# Reshaping a minibinder against a Prevotella anti-anti-sigma factor

The starting design was a 91-residue minibinder that lay against a mostly helical face of its target, an anti-anti-sigma factor from an unclassified Prevotella. Every structure and every effect on binding described here was computed, and none was measured.

The starting binder: GKPVKVKATITRLDDGTHRLAIEVRRGKRVRSRELVYDPDDEASLDRAAQEIYNAFGILPKAVYAILGYLDPDDEDAVKGEIELPAKALRN

The target: MENDFTIRLEGTTLYIYLGYELTSQNAPELQEALQQYRSQNITKMVFDATDLVYISSLGLRVVTYTYRKFGNSPKIEFVNCDKKIHEIFEITGFTNLINFVEDKARKEQSGVTDIKLQRKLNQLHQQQIDYFAANNDVVMYQMKLGQEDDD

A model of the two together, with the target as the first chain:
């Protein structure tokens, strides 16, 4: 099941919903879409990561591209970012540029069912295996929706 | 572990590939590498990240973040200076 990114501008705040994954398949499209807003007065970018369970290295590249292309002006916020994905951002050295926030009301409005999420988890797990073998990196999932949180 | 400072310069070559000159400072020790990659080919990017990892111990995820910070078509982004935390480095 596909769950693509969406972008909307409200005032000077750009809201980006990231869907389930940011990968080589959709990261170039997200980058191109964000570039179309460069000429506008953007003071804040809010990345809704509520459903995000995987980010590839190309996805990380888009985040730093976003920071660089909008200069030092916009605040960047990640909403409901998974702990393991947050740790990936810490590895990049760009965590100080990003404000990670929790929004419980938004988190409760996640529309993903256990069955759909498990099927997506299996797909991403296979992609993780392929990526890990190629890059010698730890690619982490936090796909415990419908399972006990063991932290 | 101690953070390292990275200085990088990127140039677009005639065939559309990018030449990256990267300098990594760890204390008083400075090491440099130059490499070429195709920015539109994920396998080429992965090989470039692996080369930087082998040379400097910078984890590939951090390398990809650095590559996003640079743009050879933007005068203000052809150069970058980034301080990487210890967790960005191989143990």
């Amino acid at each position: 099941m596909e769950n693509d990114f969406t972008i909307r501008l409200e005032g000077t705040t750009l809201y980006i919903y990231l869907g389930y994954e940011l990968t080589s398949q959709n990261a170039p499209e997200l980058q191109e879409a964000l570039q179309q807003y460069r000429s506008q007065n953007i003071t804040k970018m809010v990345f809704d990561a509520t459903d995000l369970v995987y980010i590839s290295s190309l996805g990380l590249r888009v985040v730093t591209y976003t920071y660089r292309k909008f200069g030092n002006s916009p605040k960047i916020e990640f909403v409901n970012c998974d702990k393991k994905i947050h740790e990936i951002f810490e590895i990049t050295g760009f965590t100080n540029l990003i404000n990670f926030v929790e929004d419980k009301a938004r988190k409760e409005q996640s529309g993903v069912t256990d069955i759909k999420l498990q099927r997506k988890l299996n797909q991403l797990h296979q992609q993780q295996i392929d990526y890990f073998a190629a890059n010698n990196d730890v690619v982490m999932y936090q796909m415990k929706l419908g399972q006990e949180d063991d932290d | 572990g101690k953070p390292v400072k990275v200085k990088a310069t990127i140039t677009r070559l005639d065939d559309g590939t990018h030449r990256l000159a990267i300098e990594v400072r760890r204390g008083k020790r400075v090491r440099s590498r130059e490499l070429v990659y195709d920015p539109d080919d994920e396998a080429s990017l992965d090989r470039a990240a692996q080369e930087i990892y082998n040379a400097f111990g910078i984890l590939p995820k951090a390398v990809y973040a650095i590559l996003g910070y640079l743009d050879p078509d933007d005068e203000d982004a052809v150069k970058g200076e980034i301080e990487l935390p210890a967790k960005a480095l191989r143990n």

The binder's second helix ran through the middle of the interface, where Lys61, Tyr64, Ala65 and Tyr69 met the target's Ser57 to Arg68 stretch and its neighbouring Ile88, Thr92 and Phe94. On one side, an acidic binder loop faced target Arg68 and Lys69. On the other, the binder's tail rested on target Glu90, Ile91 and Gly93.

1. The first change was G68I, in the binder's second helix, where the glycine had only grazed target Arg61, Thr64 and Tyr65. It was predicted to be severely damaging, and the starting design stayed. No reliable placement on the target emerged. Glycine lets helices approach closely, so a branched side chain probably found no room here.

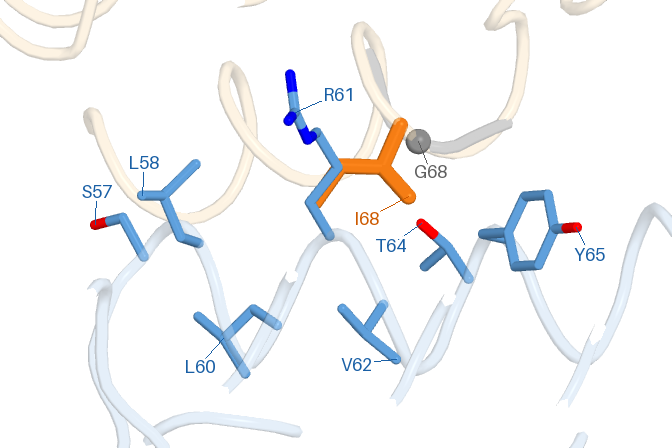
G68I beside target Arg61, Thr64 and Tyr65, with the old side chain in gray, the new one in orange and target residues in blue. Each close-up shows one of several predicted models, with close polar atoms joined by dashes; the text goes by what most predictions agree on, which may be fewer bonds.

2. The next variant paired K79Y with A88T. Binder Lys79, in the fourth strand, had a backbone hydrogen bond with target Arg68, while Ala88, in the tail, leaned on target Ile91. The pair was predicted to be tolerated, with no real gain, and was not kept. In a shifted pose, Tyr79 only brushed the arginine and Thr88 still met the isoleucine. Binder Ala62 gained packing against target Thr92 as binder Lys87 came off target Ile91, so gains and losses may have cancelled.

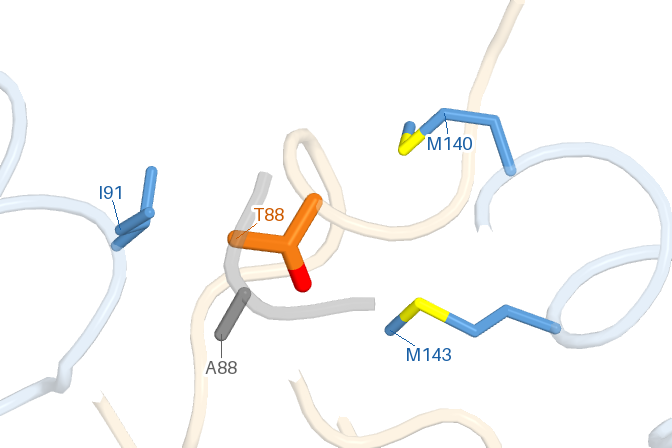
A88T with target Ile91, Met140 and Met143.

3. Y64Q replaced a second-helix tyrosine that lay against target Ser57 and Leu58. The modelled interface deteriorated sharply, and the tyrosine was retained. The binder's position became uncertain. A flexible, polar glutamine likely could not supply the broad surface that the ring had offered.

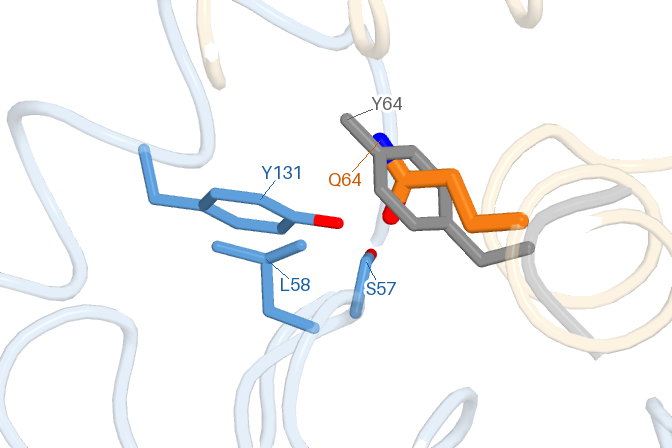
Y64Q near target Ser57, Leu58 and Tyr131.

4. In the binder's fourth strand, A77Y enlarged an alanine that sat against target Arg68. This was expected to reduce affinity greatly, and it was dropped. There was no trustworthy complex to inspect. Tyrosine can stack well on arginine, but that takes space, which this spot may have lacked.

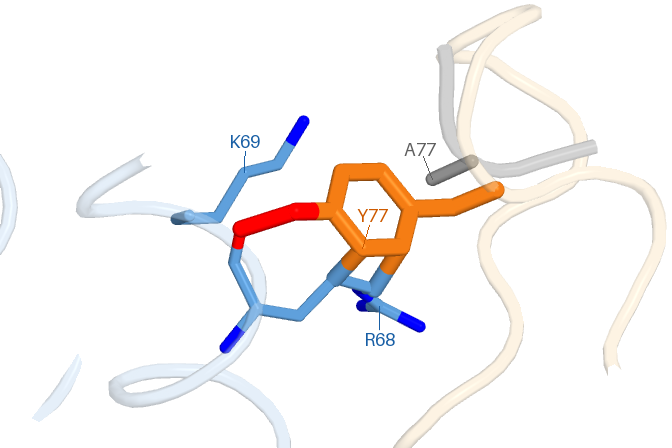
A77Y next to target Arg68 and Lys69.

5. Back in the second helix, A62I altered an alanine in faint contact with target Ile91 and Thr92. The variant was far inferior by the score and was set aside. It gave no dependable binding arrangement. Although a hydrophobic neighbour might seem to invite isoleucine, the extra bulk may have crowded either the interface or the binder's own fold.

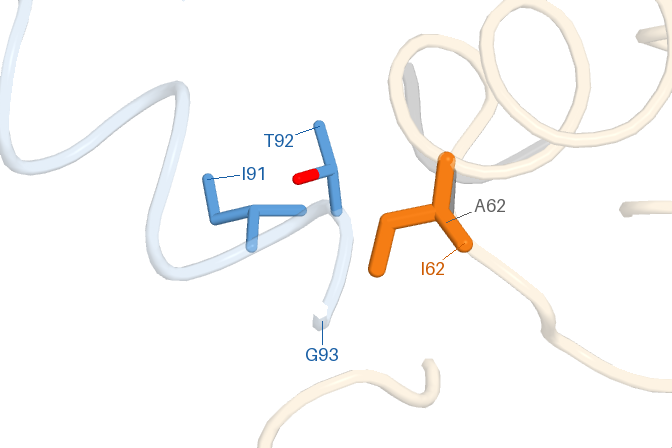
A62I facing target Ile91, Thr92 and Gly93.

6. P60Y and Y69E came together, at opposite ends of that helix. Binder Pro60 had just reached target Asp137. Binder Tyr69 had nestled among target Tyr67, Arg68 and Phe94, with a backbone hydrogen bond to the arginine. The two were predicted to diminish binding greatly, and neither went forward. The pose could not be established. Putting a charge into a partly aromatic site was a plausible cause, but the proline change could also have contributed.

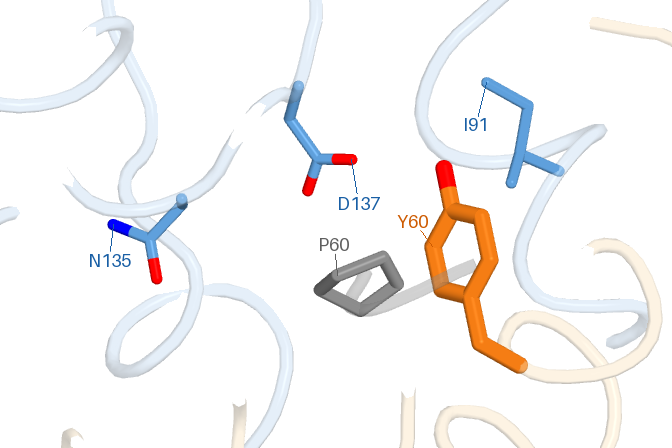
P60Y with target Ile91, Asn135 and Asp137.

7. In the binder's acidic loop, D71A removed an aspartate that touched target Lys69 and formed a salt bridge with it. The modelled interface improved greatly, and this variant became the best design so far. The binder shifted, with Ala71 resting on target Tyr65 and making a backbone hydrogen bond to target Lys69. Binder Asp73 gained a salt bridge to target Arg38 and a hydrogen bond to target Tyr65, and binder Tyr69 added a backbone hydrogen bond to target Thr64. In exchange, binder Asp74 lost its bridge to the lysine, and binder Asp76 and Ala77 released target Arg68. The small side chain probably let the loop settle more favorably as a whole.

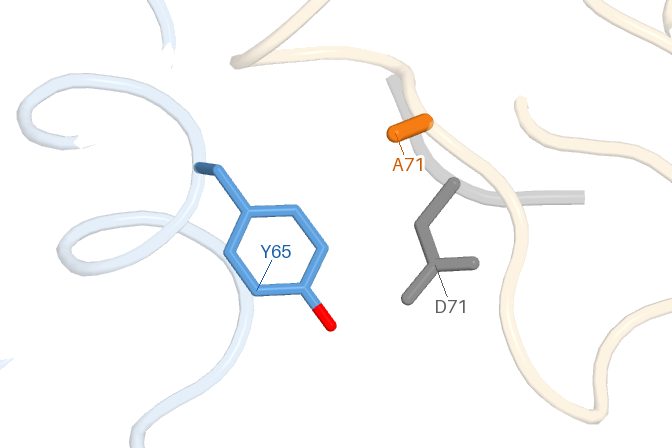
D71A beside target Tyr65.

8. With Ala71 in place, K61D reversed a charge in the second helix, where the lysine had hydrogen-bonded to target Ser57 and lain against target Leu60 and Ile88. The change was predicted to be advantageous and was carried forward. Asp61 kept the same partners in a shifted pose, while binder Glu42 traded packing on target Leu58 for a hydrogen bond to target Ser24. The shorter, acidic side chain may have fitted more easily, though the contacts did not clearly explain the gain.

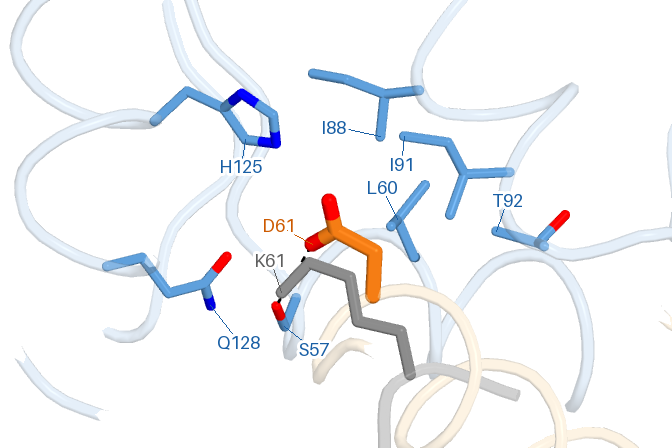
K61D among target Ser57, Leu60, Ile88 and Ile91.

9. Y64H put a smaller ring in place of the binder tyrosine, which by now touched target Ser57, Leu58 and Arg61. By the score it was inferior to the best design so far, and this variant was not adopted. Of those partners, His64 held only the serine. The pose moved, and binder Asp61 switched its hydrogen bond from target Ser57 to target Tyr131. Reduced packing in this setting was the likely cost.

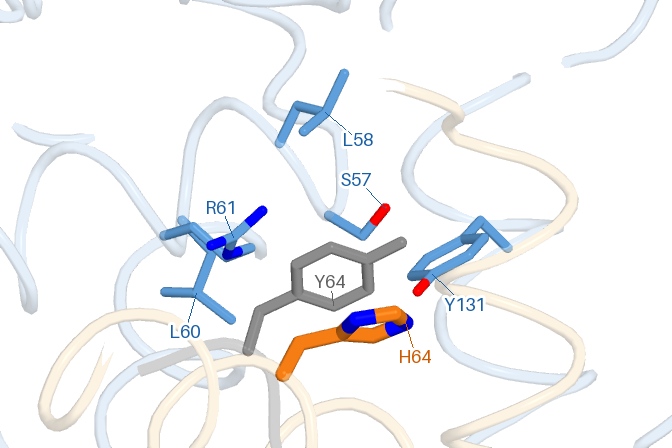
Y64H with target Ser57, Leu58, Arg61 and Tyr131.

10. R29K exchanged one basic residue for another in the binder's third strand, where the arginine had no lasting contact with the target. The predicted effect was neutral, and the arginine stayed. The lysine found no partner either, as might be expected of a conservative swap away from the interface.

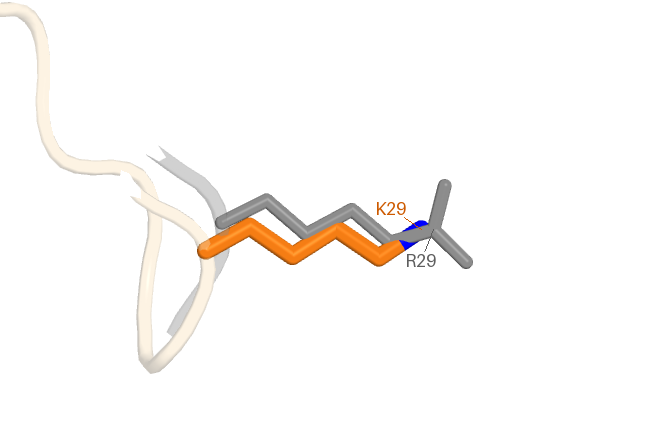
R29K, with no target residue close enough to be drawn.

11. On the same strand, V36E introduced a charge at a valine that also made no consistent target contact. Predicted binding was essentially unchanged, so the valine remained. Glu36 did not engage the target, which probably explained why so different a side chain mattered so little.

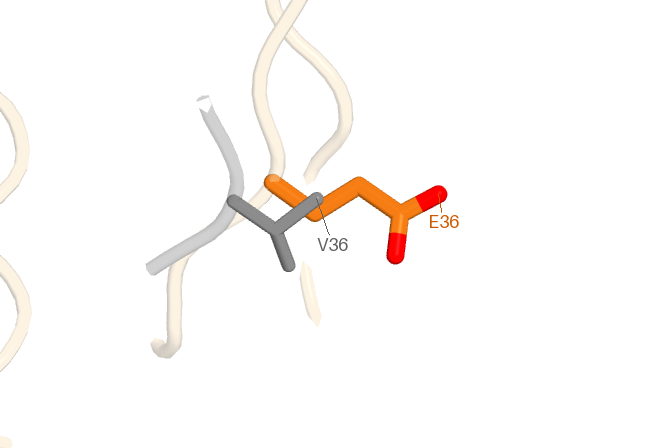
V36E, with no target residue near enough to appear.

12. In the binder's tail, P85R replaced a proline seated on target Gly93. A large reduction in affinity was expected, and the change was discarded. Arg85 merely skimmed target Glu90 and Ile91. Backbone hydrogen bonds also vanished elsewhere, between binder Pro39 and target Arg61 and between binder Ala71 and target Lys69. Proline's compact ring probably suited the surface left open by glycine, and its rigidity may have steadied the tail.

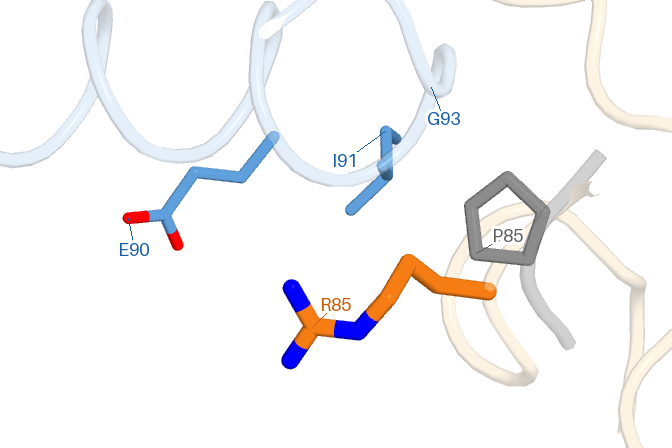
P85R near target Glu90, Ile91 and Gly93.

13. Y69D was combined with E83Y. Binder Tyr69 had packed against target Tyr67, Arg68 and Phe94, with backbone hydrogen bonds to target Thr64 and Arg68, whereas Glu83, in the binder's fourth strand, had no regular target partner. This variant was predicted to be highly damaging and went no further. No convincing complex formed. Neither change was tested alone, but both variants that made position 69 acidic had fared similarly, which suggested that the ring mattered.

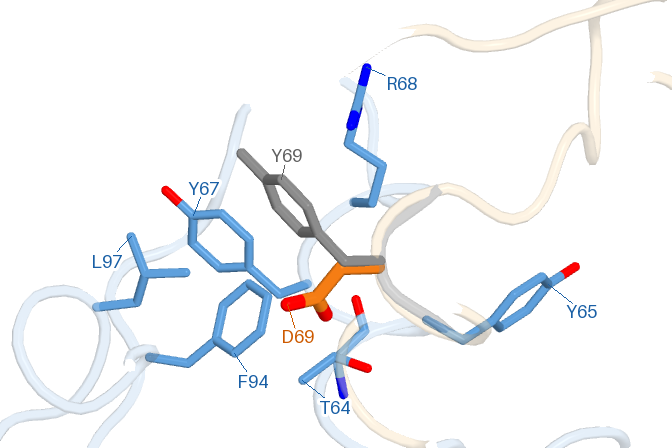
Y69D among target Thr64, Tyr67, Arg68 and Phe94.

14. A71E returned an acid to the binder loop, where the alanine touched target Tyr65 and had a backbone hydrogen bond with target Lys69. It was predicted to be tolerated without benefit, and the alanine was kept. After a shift in pose, Glu71 still lay on the tyrosine and formed a salt bridge with target Arg61. Negative charge itself was therefore unlikely to have been the original aspartate's drawback; its length or geometry seemed more likely.

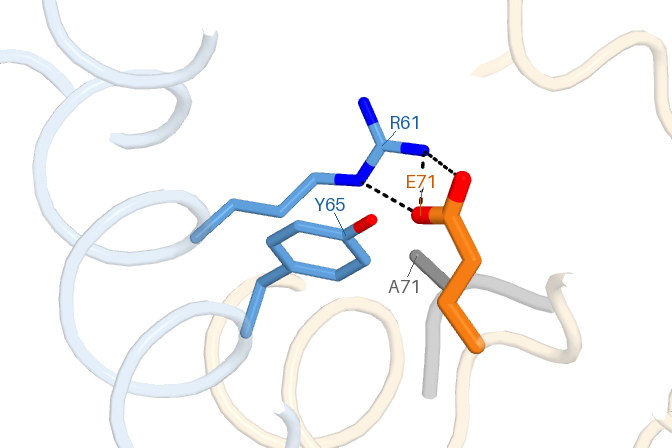
A71E with target Arg61 and Tyr65.

15. Q50W and V78S were made together. Gln50, in the binder's first helix, had hydrogen-bonded to the backbone of target Phe132 and packed against both that residue and target Asn135. Val78, in the fourth strand, had lightly contacted target Arg68 and Lys69. The modelled interface deteriorated badly, and both changes were left behind. Trp50 retained only the packing on the phenylalanine, and Ser78 remained marginal. Despite some new contacts elsewhere, binder Glu75 lost a salt bridge to target Lys69, and binder Glu42 lost its hydrogen bond to target Ser24. The missing polar links may have been responsible, but neither change could be singled out.

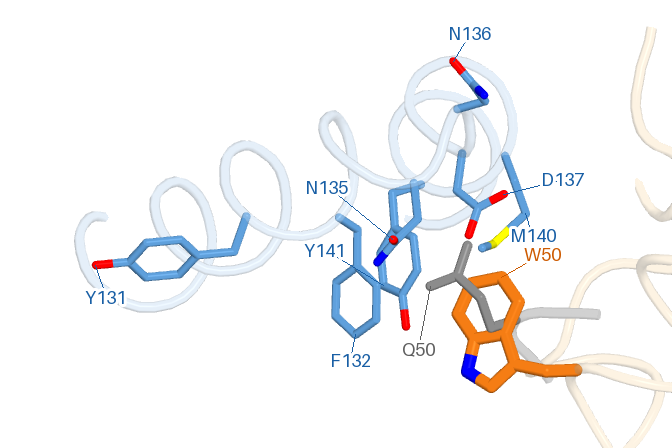
Q50W beside target Tyr131, Phe132 and Asn135.

16. L45M was paired with Y64H. Leu45, in the binder's first helix, had rested on target Arg61, and binder Tyr64 on target Ser57, Leu58 and Arg61. Together they were predicted to boost binding, and both were kept. In the shifted pose, Met45 still met the arginine, while His64 touched the serine and the arginine and hydrogen-bonded to the latter. Binder Glu42 left target Ser24 for a salt bridge with that same arginine, which lost its backbone hydrogen bond with binder Pro39. Binder Pro60 reached target Asn135, and binder Asp61 again exchanged target Ser57 for Tyr131. Since Y64H alone had been inferior, the flexible methionine may have let the arginine settle against the histidine. L45M was never tried by itself.

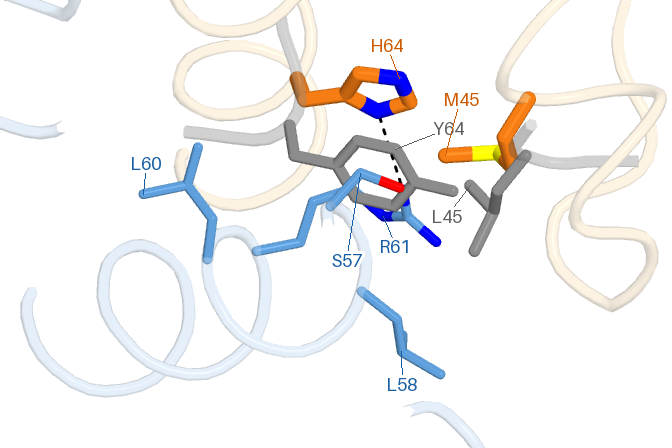
Y64H and L45M with target Ser57, Leu58, Leu60 and Arg61.

That variant was the best overall. It carried L45M, K61D, Y64H and D71A, was far superior to the start by the score, and had a confidently predicted interface.

The final binder: GKPVKVKATITRLDDGTHRLAIEVRRGKRVRSRELVYDPDDEASMDRAAQEIYNAFGILPDAVHAILGYLAPDDEDAVKGEIELPAKALRN

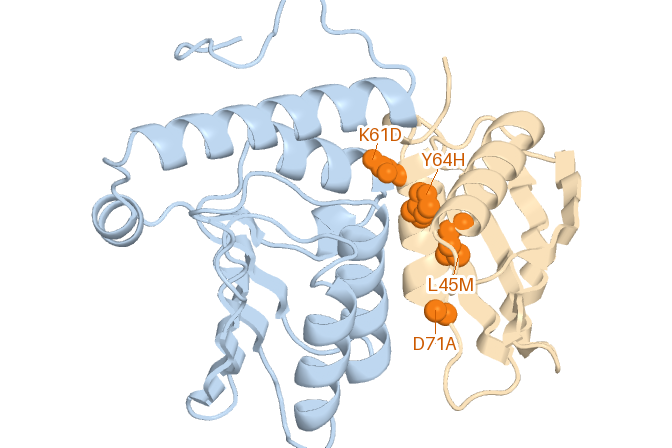
The whole final complex, with the target in pale blue, the binder in pale orange and the side chains that differ from the start as orange spheres.

So what did this target want from a binder? The predictions favored a closely fitted second helix, with small residues at binder positions 62 and 68, Ala65 against target Thr92 and Phe94, and an aromatic ring at binder position 69 among target Tyr67, Arg68 and Phe94. At binder position 61 they preferred aspartate to lysine, and it ended up hydrogen-bonded to target Tyr131 and Asn136. At position 64 they favored a ring, with histidine surpassing tyrosine only alongside Met45, when both joined binder Glu42 around target Arg61.

At the edges, the predictions favored binder Asp73, Asp74 and Glu75 facing the target's basic Arg38, Arg68 and Lys69, with alanine or glutamate in place of aspartate at binder position 71. In the tail, Pro85 sat on target Gly93 and Lys87 paired with target Glu90. The changes to avoid, by these predictions, were added bulk at binder positions 62, 68 and 77, glutamine at 64 and arginine at 85. Acids at 69, tryptophan at 50 and serine at 78 were also suspect, though each was seen only in combination with another change.